Target, a monooxygenase from Mycobacteriaceae (possibly one domain of it): MSEPIVFINVFELAADKVDAFLAGWRKRAEFMAAQPGFVSFRIHRAVVPGARFQLVNVATWESIEALTTATGDDRFQAMIRDAAAEFDAIAYPAVYEVALEV

Starting binder, a nanobody, with both chains numbered sequentially as shown: QVQLVESGGGSAQPGGSLRLSCAVSGSILFINGIGWFRQAPGKQRELVARIKTSGGETNYADSVKGRFTISRDNGWNTVYLQSNSLKPEDSAVYYCNVLRLEYRRGEDKDYWGQGTQVTVSS

Structure prediction before any mutation:
Amino acid sequence: MSEPIVFINVFELAADKVDAFLAGWRKRAEFMAAQPGFVSFRIHRAVVPGARFQLVNVATWESIEALTTATGDDRFQAMIRDAAAEFDAIAYPAVYEVALEV
Amino acid sequence: QVQLVESGGGSAQPGGSLRLSCAVSGSILFINGIGWFRQAPGKQRELVARIKTSGGETNYADSVKGRFTISRDNGWNTVYLQSNSLKPEDSAVYYCNVLRLEYRRGEDKDYWGQGTQVTVSS
Repeated sequence: MSEPIVFINVFELAADKVDAFLAGWRKRAEFMAAQPGFVSFRIHRAVVPGARFQLVNVATWESIEALTTATGDDRFQAMIRDAAAEFDAIAYPAVYEVALEV
Repeated sequence: QVQLVESGGGSAQPGGSLRLSCAVSGSILFINGIGWFRQAPGKQRELVARIKTSGGETNYADSVKGRFTISRDNGWNTVYLQSNSLKPEDSAVYYCNVLRLEYRRGEDKDYWGQGTQVTVSS
């Protein structure tokens, strides 16, 4: 039985582009929320002025297989290419499991 | 980064079988498809078989349909090519390939293994 996994994606982009990026991000999030094995997500905005990493998305998926399938989808990848071109954003995605919980 | 290591190559008699394996390490996210290509001396590298990570659709070169089967484990840590009914024209270096969206900048990238030799006696 697969354990739930956590996908964390950290975004580097200009602070003045954050609001427009978030508006476009909603469409990608709605697509991903409809995929098999999706559990939840929360995107976080930096509170410190001048932060290098302006946004952090934290998502939970039922399994690495579900996330691999969703991130390999042609429609999703097209949305990523469009966002990268529009915002000159750099993403740093990685996958985690819960190591400790209190 | 994705790293690919092929194994299972070697010599076979006509009509024989070989099972090629590709060990996939590094980030498996954003991989669009994983497959096998081959290149014989003096020829261009050609697709043999590919499996998509979304939906599992497979594609085969006409020359191997019905004889070769691509498969994978649940975690995409290993992709296999079961090569049955081998012919001398199947002799080539076989390369594992991963097509991955490099999410960092939104660009597609091909990753290649070092290759494994398959030799079928004539």

The structures and the changes in binding described here are computed predictions, not measurements.

## Variant 1: N32S

The predicted binding call for N32S against the target was no change. N32 lies in the binder's CDR1. Its side chain hydrogen-bonded to the backbone of the target's G72 and to the target's D74. The shorter S32 kept only loose contact with G72, D74 and Q77. Serine is polar too, which may have softened the loss, and the model put little weight on those hydrogen bonds. N32 stayed.

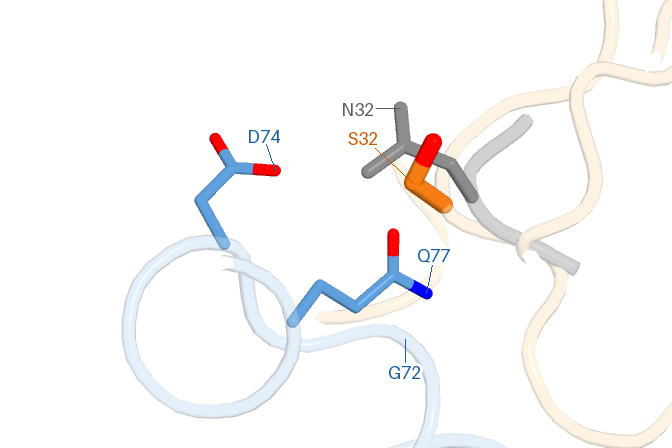
N32S, with the old side chain in gray, the new one in orange and the target's G72, D74 and Q77 in blue. Only one of the repeated predictions is pictured each time, with dashes for its possible hydrogen bonds; some don't hold up in repeat predictions, and the text doesn't count them.

## Variant 2: R104K

If R104K were made, binding of this binder to the target would probably be untouched. R104, in CDR3, rested against I90 on a strand of the target. K104 did the same and also reached Y92. Both side chains are long and positively charged, which probably explains why the swap made so little difference. The design kept R104.

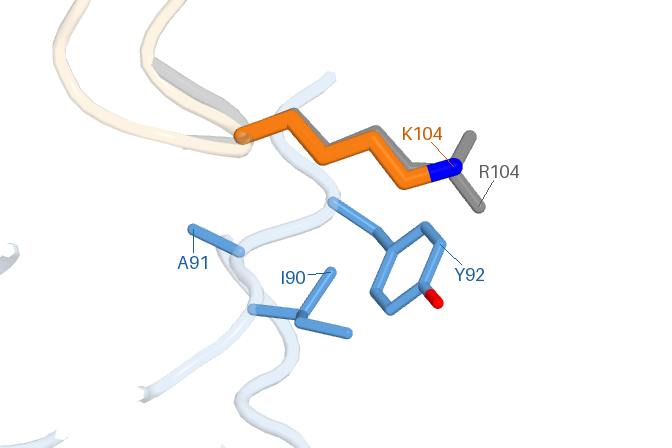
R104K beside the target's I90, A91 and Y92.

## Variant 3: R105K

R105K vs. the best design so far: predicted to be equivalent. The neighboring CDR3 residue, R105, only grazed A84 on a target helix, and K105 did likewise. With the charge preserved and so little contact at stake, a flat result is unsurprising. R105 was retained.

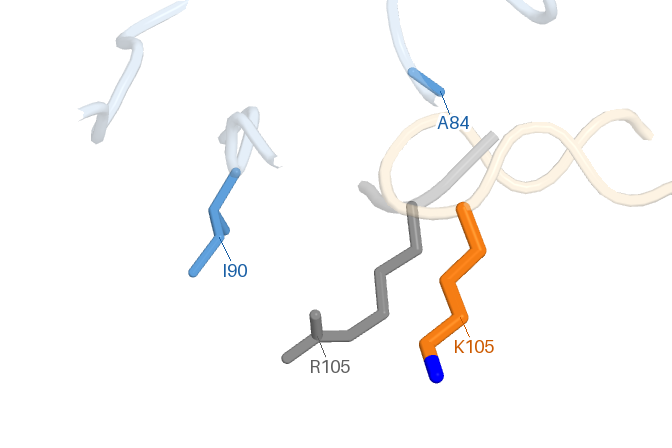
R105K near the target's A84 and I90.

## Variant 4: L29K

As a result of L29K, affinity toward the target was predicted to be lost, and by a large margin. L29, in CDR1, nestled among the target's F7, L67 and V95, all hydrophobic. With K29, the model could not place the binder reliably, so there are no new contacts to read. The likely problem is a charged side chain in a greasy pocket. L29 stayed.

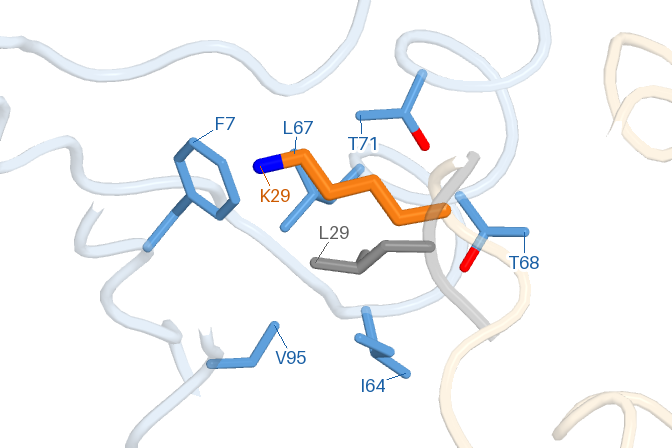
L29K laid onto the earlier design's pose, with the target's F7, I64, L67, T68, T71 and V95.

## Variant 5: T53V

What was modeled in this case was T53V, and it appeared to enhance binding to the target. T53, in CDR2, touched the target's T68, and its backbone hydrogen-bonded to T69. V53 kept the T68 contact but lost that hydrogen bond, while the binder's Y103 gained contact with the target's N9. Valine is more hydrophobic than threonine, which may suit the spot better. T53V was carried forward, making a new best design.

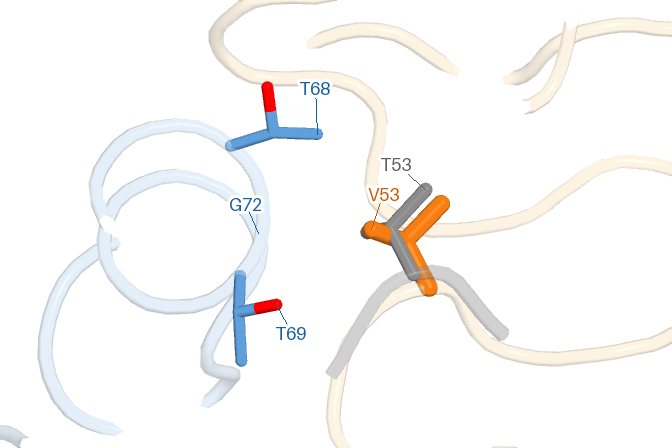
T53V beside the target's T68, T69 and G72.

## Variant 6: S54V

Seemingly, the S54V variant's predicted affinity for the target, compared with that of the best design so far, was lower. S54 sits next door in CDR2, against the target's T69 and D73. V54 touched the same two residues, so the contacts do not explain the drop. S54 remained.

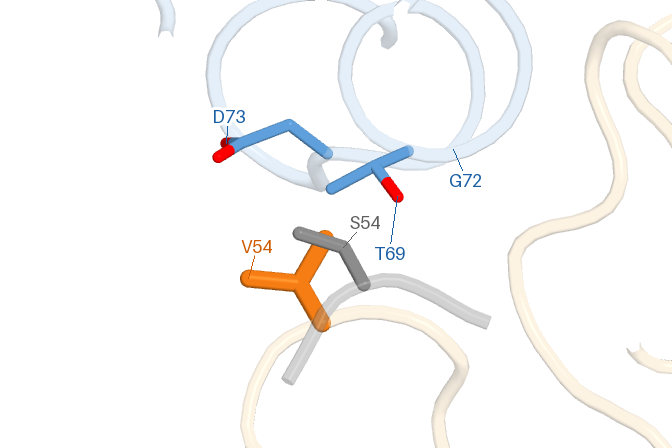
S54V beside the target's T69, G72 and D73.

## Variant 7: L101E

The predicted binding call for L101E against the target was a loss, and a large one. L101, in CDR3, lay against Q77 and I80 on a target helix. No reliable placement came back for E101. A likely reason is that a charged side chain is a poor partner for the hydrophobic I80. L101 was kept.

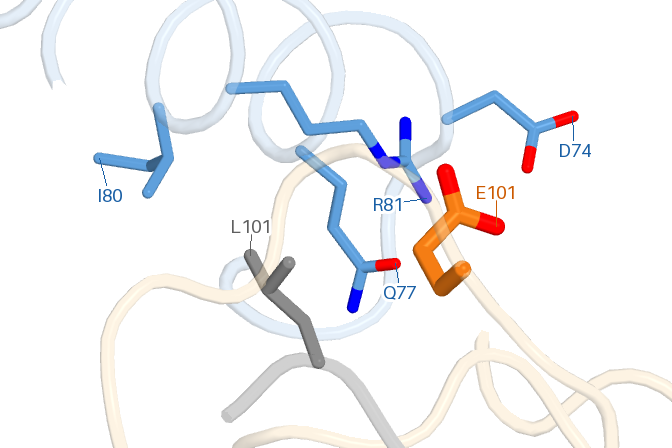
L101E laid onto the earlier design's pose, with the target's D74, Q77, I80 and R81.

## Variant 8: L29V, I31F, V53S, D108E

If L29V, I31F, V53S and D108E were made together, binding of this binder to the target would probably be badly compromised. V29 kept L67 and gained T71 but gave up F7, T68 and V95. F31 moved onto T68, where I31 had only brushed G72 and Q77. S53 swapped its T68 contact for a side-chain hydrogen bond to the backbone of G72, and N32 lost its own bond there. E108 preserved the salt bridge that D108, in CDR3, made with the target's R81, and R105 gained one with D88. The thinner hydrophobic contact at position 29 may have contributed, but the four changes cannot be separated. None was adopted.

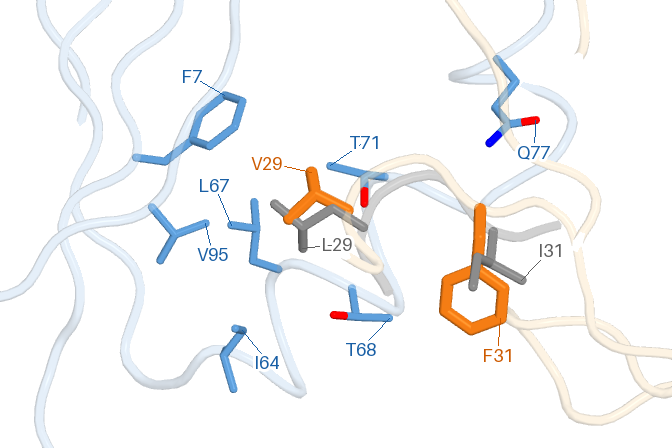
L29V and I31F, with the target's F7, I64, L67, T68, T71, Q77 and V95.

## Variant 9: L29A, V53F, S54A, R105V

L29A, V53F, S54A and R105V together vs. the best design so far: predicted to be far weaker. Before the changes, L29 filled the pocket around F7, L67, T68 and V95, V53 touched T68, S54 met T69 and D73, and R105 brushed A84 and I90. The model offered no dependable placement afterward, so the contacts cannot show which change did the damage. All four were dropped.

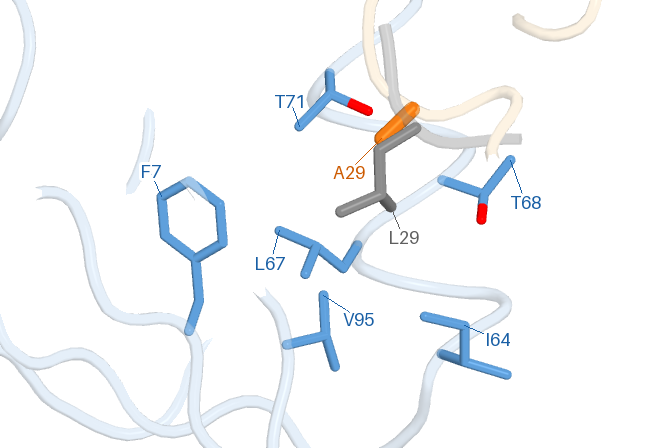
L29A laid onto the earlier design's pose, with the target's F7, I64, L67, T68, T71 and V95.

## Variant 10: L29R, K52L, Y103G, D108N

As a result of L29R, K52L, Y103G and D108N together, affinity toward the target was predicted to be lost, again by a wide margin. The set put a charge in the hydrophobic pocket at position 29. It also removed the charges behind two salt bridges, K52 in CDR2 with the target's D74 and D108 with R81. Finally, it stripped away the Y103 side chain, which had met N9, I80, A91 and P93. With no trustworthy pose, the blame cannot be divided. The best design was unchanged.

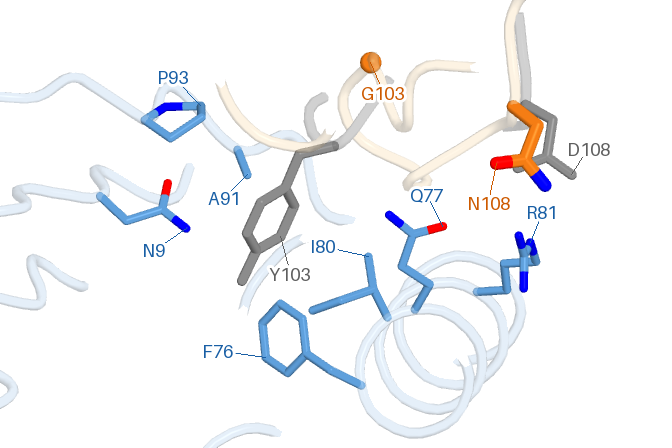
Y103G and D108N laid onto the earlier design's pose, with the target's N9, F76, Q77, I80, R81, A91 and P93.

## Variant 11: I31V

What was modeled in this case was I31V, and it appeared to enhance binding to the target. I31, in CDR1, only skimmed G72 and Q77, and the slightly smaller V31 did no more. The differences lay elsewhere: L29 gained I64 but lost F7, the S54 side chain hydrogen-bonded to the backbone of T69, and R105 reached I90. These shifts may account for the gain, though the contacts at position 31 do not. I31V joined T53V in the new best design.

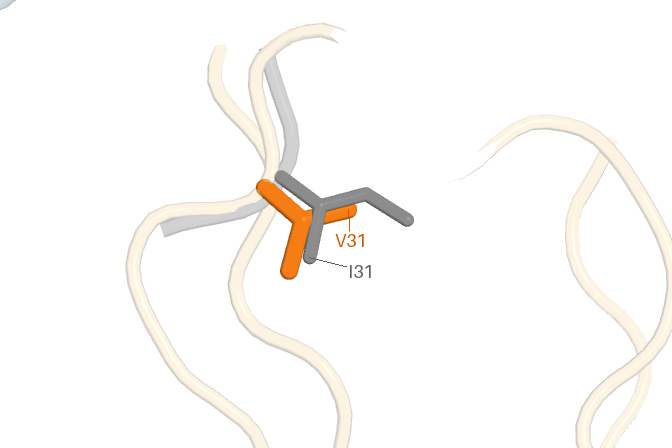
I31V, with no target residue close enough to be drawn.

## Variant 12: L29A

Seemingly, the L29A variant's predicted affinity for the target, compared with that of the best design so far, was lower. Here the alanine was tested alone. L29 had touched I64, L67, T68 and V95, whereas A29 merely grazed L67 and T71. Side-chain hydrogen bonds from N32 to G72, S54 to T69 and Y103 to N9 also disappeared. Alanine is probably too small to fill the pocket. L29 stayed.

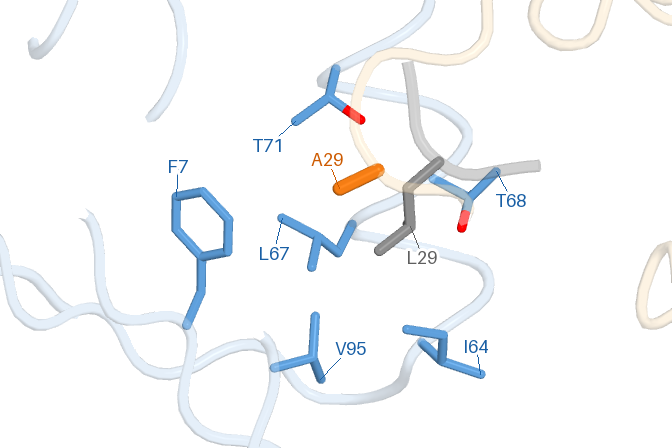
L29A, with the target's F7, I64, L67, T68, T71 and V95.

## Variant 13: F30Q

The predicted binding call for F30Q against the target was a loss, and a large one. F30, in CDR1, lay across F7, T71, F76 and P93, while its backbone hydrogen-bonded to T71 and Q77. The model found no reliable placement for Q30. Glutamine is polar and not aromatic, so it probably makes a poor substitute against F7, F76 and P93. F30 was kept.

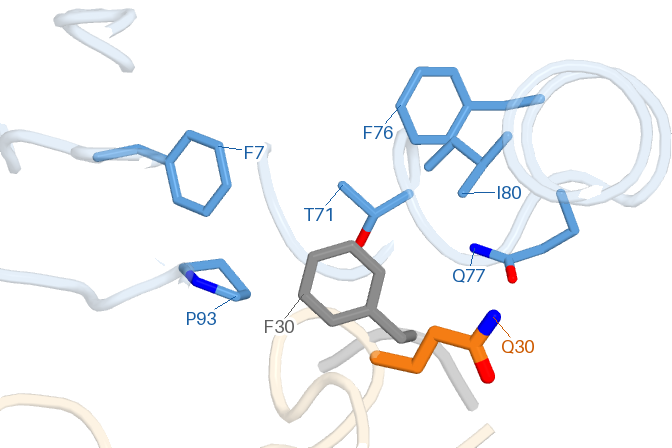
F30Q, with the target's F7, T71, F76, Q77, I80 and P93.

## Variant 14: D108A

If D108A were made, binding of this binder to the target would probably be untouched. D108 formed a salt bridge with R81, and A108 had no lasting contact with the target at all. Y103 did pick up F76, which might have compensated. In this prediction, at least, the salt bridge was dispensable. D108 nevertheless remained.

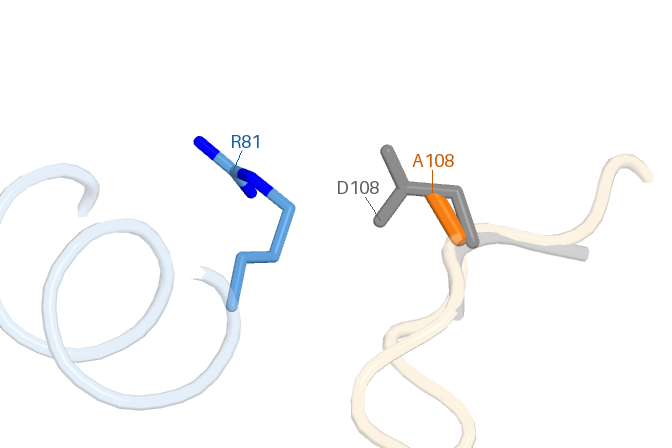
D108A beside the target's R81.

## Variant 15: I28Y

I28Y vs. the best design so far: predicted to be weaker. I28, in CDR1, leaned on the target's T68, which Y28 hardly met. L29 lost I64, and S54 lost its hydrogen bond to the T69 backbone. Tyrosine's bulk may fit poorly here. I28 stayed in place.

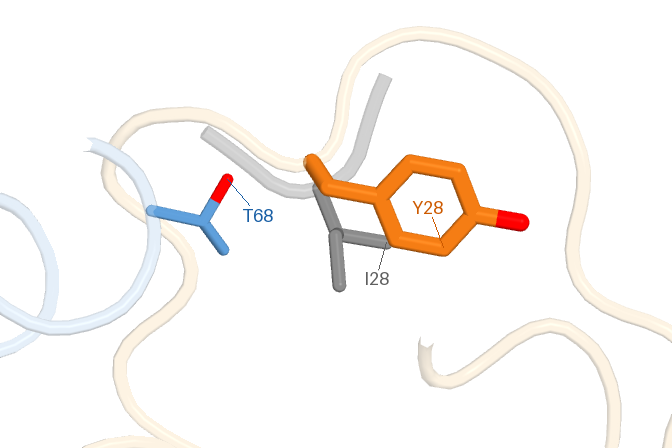
I28Y beside the target's T68.

## Variant 16: L101K

As a result of L101K, affinity toward the target was predicted to be lost, and heavily. L101 lay against Q77, I80 and R81, and K101 yielded no dependable placement. Lysine would bring a positive charge close to both the hydrophobic I80 and the like-charged R81, a plausible reason for the result. L101 was retained.

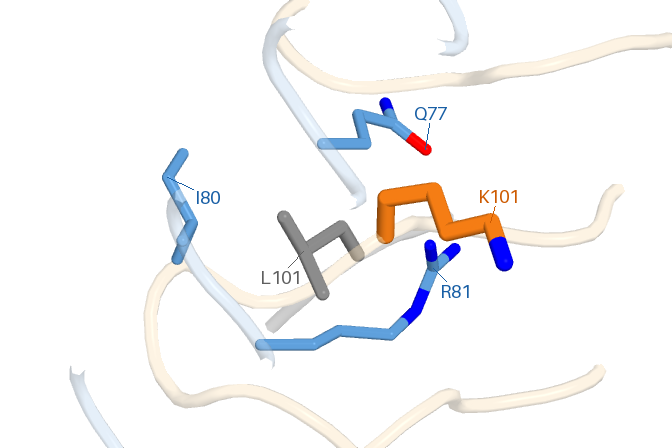
L101K laid onto the earlier design's pose, with the target's Q77, I80 and R81.

## Variant 17: K109Y

What was modeled in this case was K109Y, and it appeared to leave binding to the target unaffected. Neither K109, in CDR3, nor Y109 made lasting contact with the target, which fits the flat result. K109 was left alone.

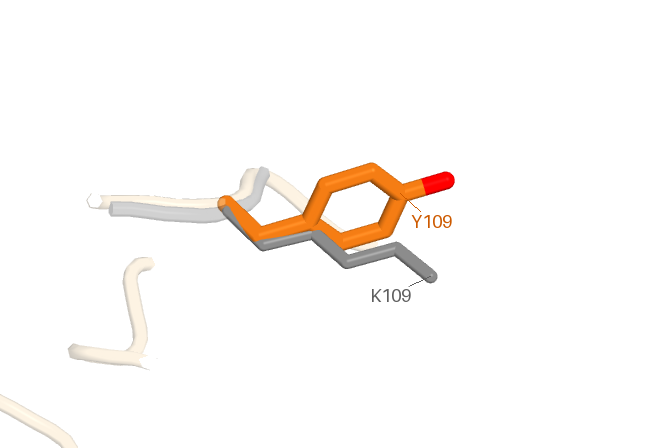
K109Y, with no target residue close enough to be drawn.

## Variant 18: Y103H

Seemingly, the Y103H variant's predicted affinity for the target, compared with that of the best design so far, was the same. Y103, in CDR3, touched F7, N9, I80, A91 and P93 and hydrogen-bonded to N9. H103 kept only A91 and P93, and contacts made by L29, S54 and R105 also fell away. The contacts alone would suggest a loss, so they do not explain this result. Y103 stayed.

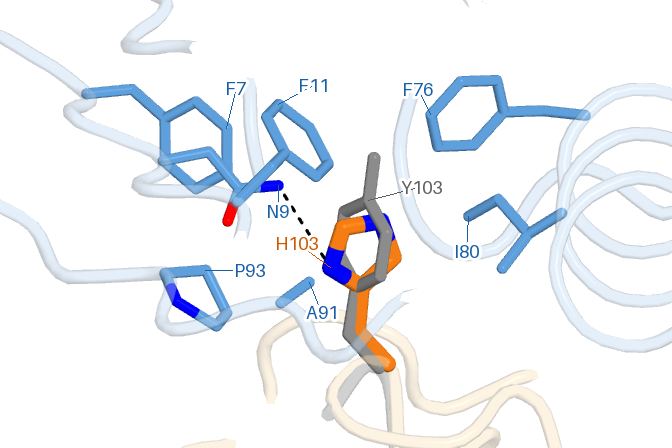
Y103H, with the target's F7, N9, F11, F76, I80, A91 and P93.

## Variant 19: I28T, F30Y, I34V, S54A

The predicted binding call for I28T, F30Y, I34V and S54A together was a gain. T28 still touched T68 and added a hydrogen bond to it. Y30 kept its aromatic contacts with F76 and P93, and its backbone still bonded to T71 and Q77. Position 34, in CDR1, had no lasting target contact before or after. A54 kept D73 but lost T69. The new hydrogen bond at T28 may have helped, but the four changes were not separated. All were carried forward.

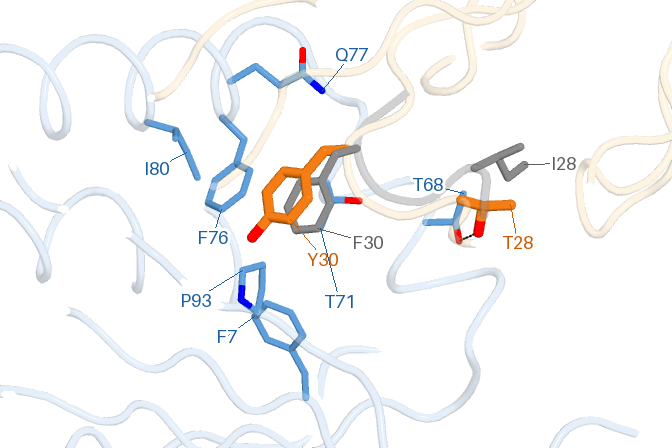
F30Y and I28T, with the target's F7, T68, T71, F76, Q77, I80 and P93.

This was the best design overall, predicted to bind far better than the starting binder. It carries I28T, F30Y, I31V, I34V, T53V and S54A: QVQLVESGGGSAQPGGSLRLSCAVSGSTLYVNGVGWFRQAPGKQRELVARIKVAGGETNYADSVKGRFTISRDNGWNTVYLQSNSLKPEDSAVYYCNVLRLEYRRGEDKDYWGQGTQVTVSS

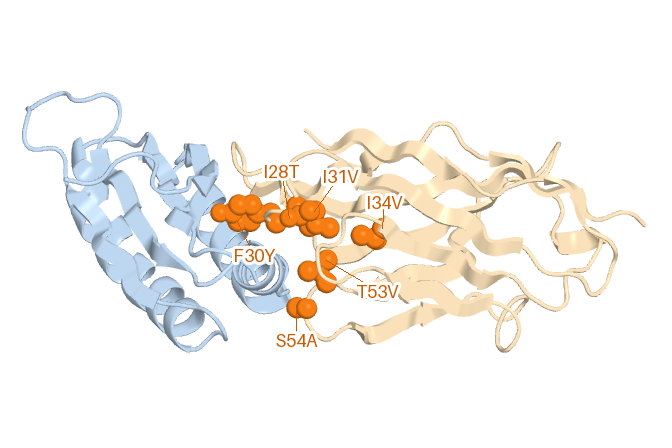
The whole final complex, with the target in pale blue, the binder in pale orange and the side chains that differ from the start as orange spheres.

## What this target wants from a binder

The predictions favor a hydrophobic core made by CDR1 and CDR3. Position 29 wants leucine: alanine alone weakened binding, and lysine was far worse. Position 101 also wants leucine, since either charge was heavily penalized. Position 30 appears to need an aromatic side chain; glutamine failed, while tyrosine was accepted within an improving set.

Around T68, valine at position 53 was favored over threonine. Position 28 suited isoleucine, or threonine as part of a set, but not bulky tyrosine. At position 54, valine was unfavorable, while alanine appeared in both a failing and an improving set, so its own effect is unknown. Valine at position 31 helped despite slight contact.

Polar contacts looked more forgiving. N32S and D108A cost nothing in the predictions, and lysine could replace arginine at 104 or 105. Histidine could stand in for Y103. The K52 salt bridge with D74 is worth keeping as a precaution, because its loss was tested only alongside other changes.

Above all, the predictions advise against placing charge at positions 29 or 101, or giving up the aromatic ring at position 30.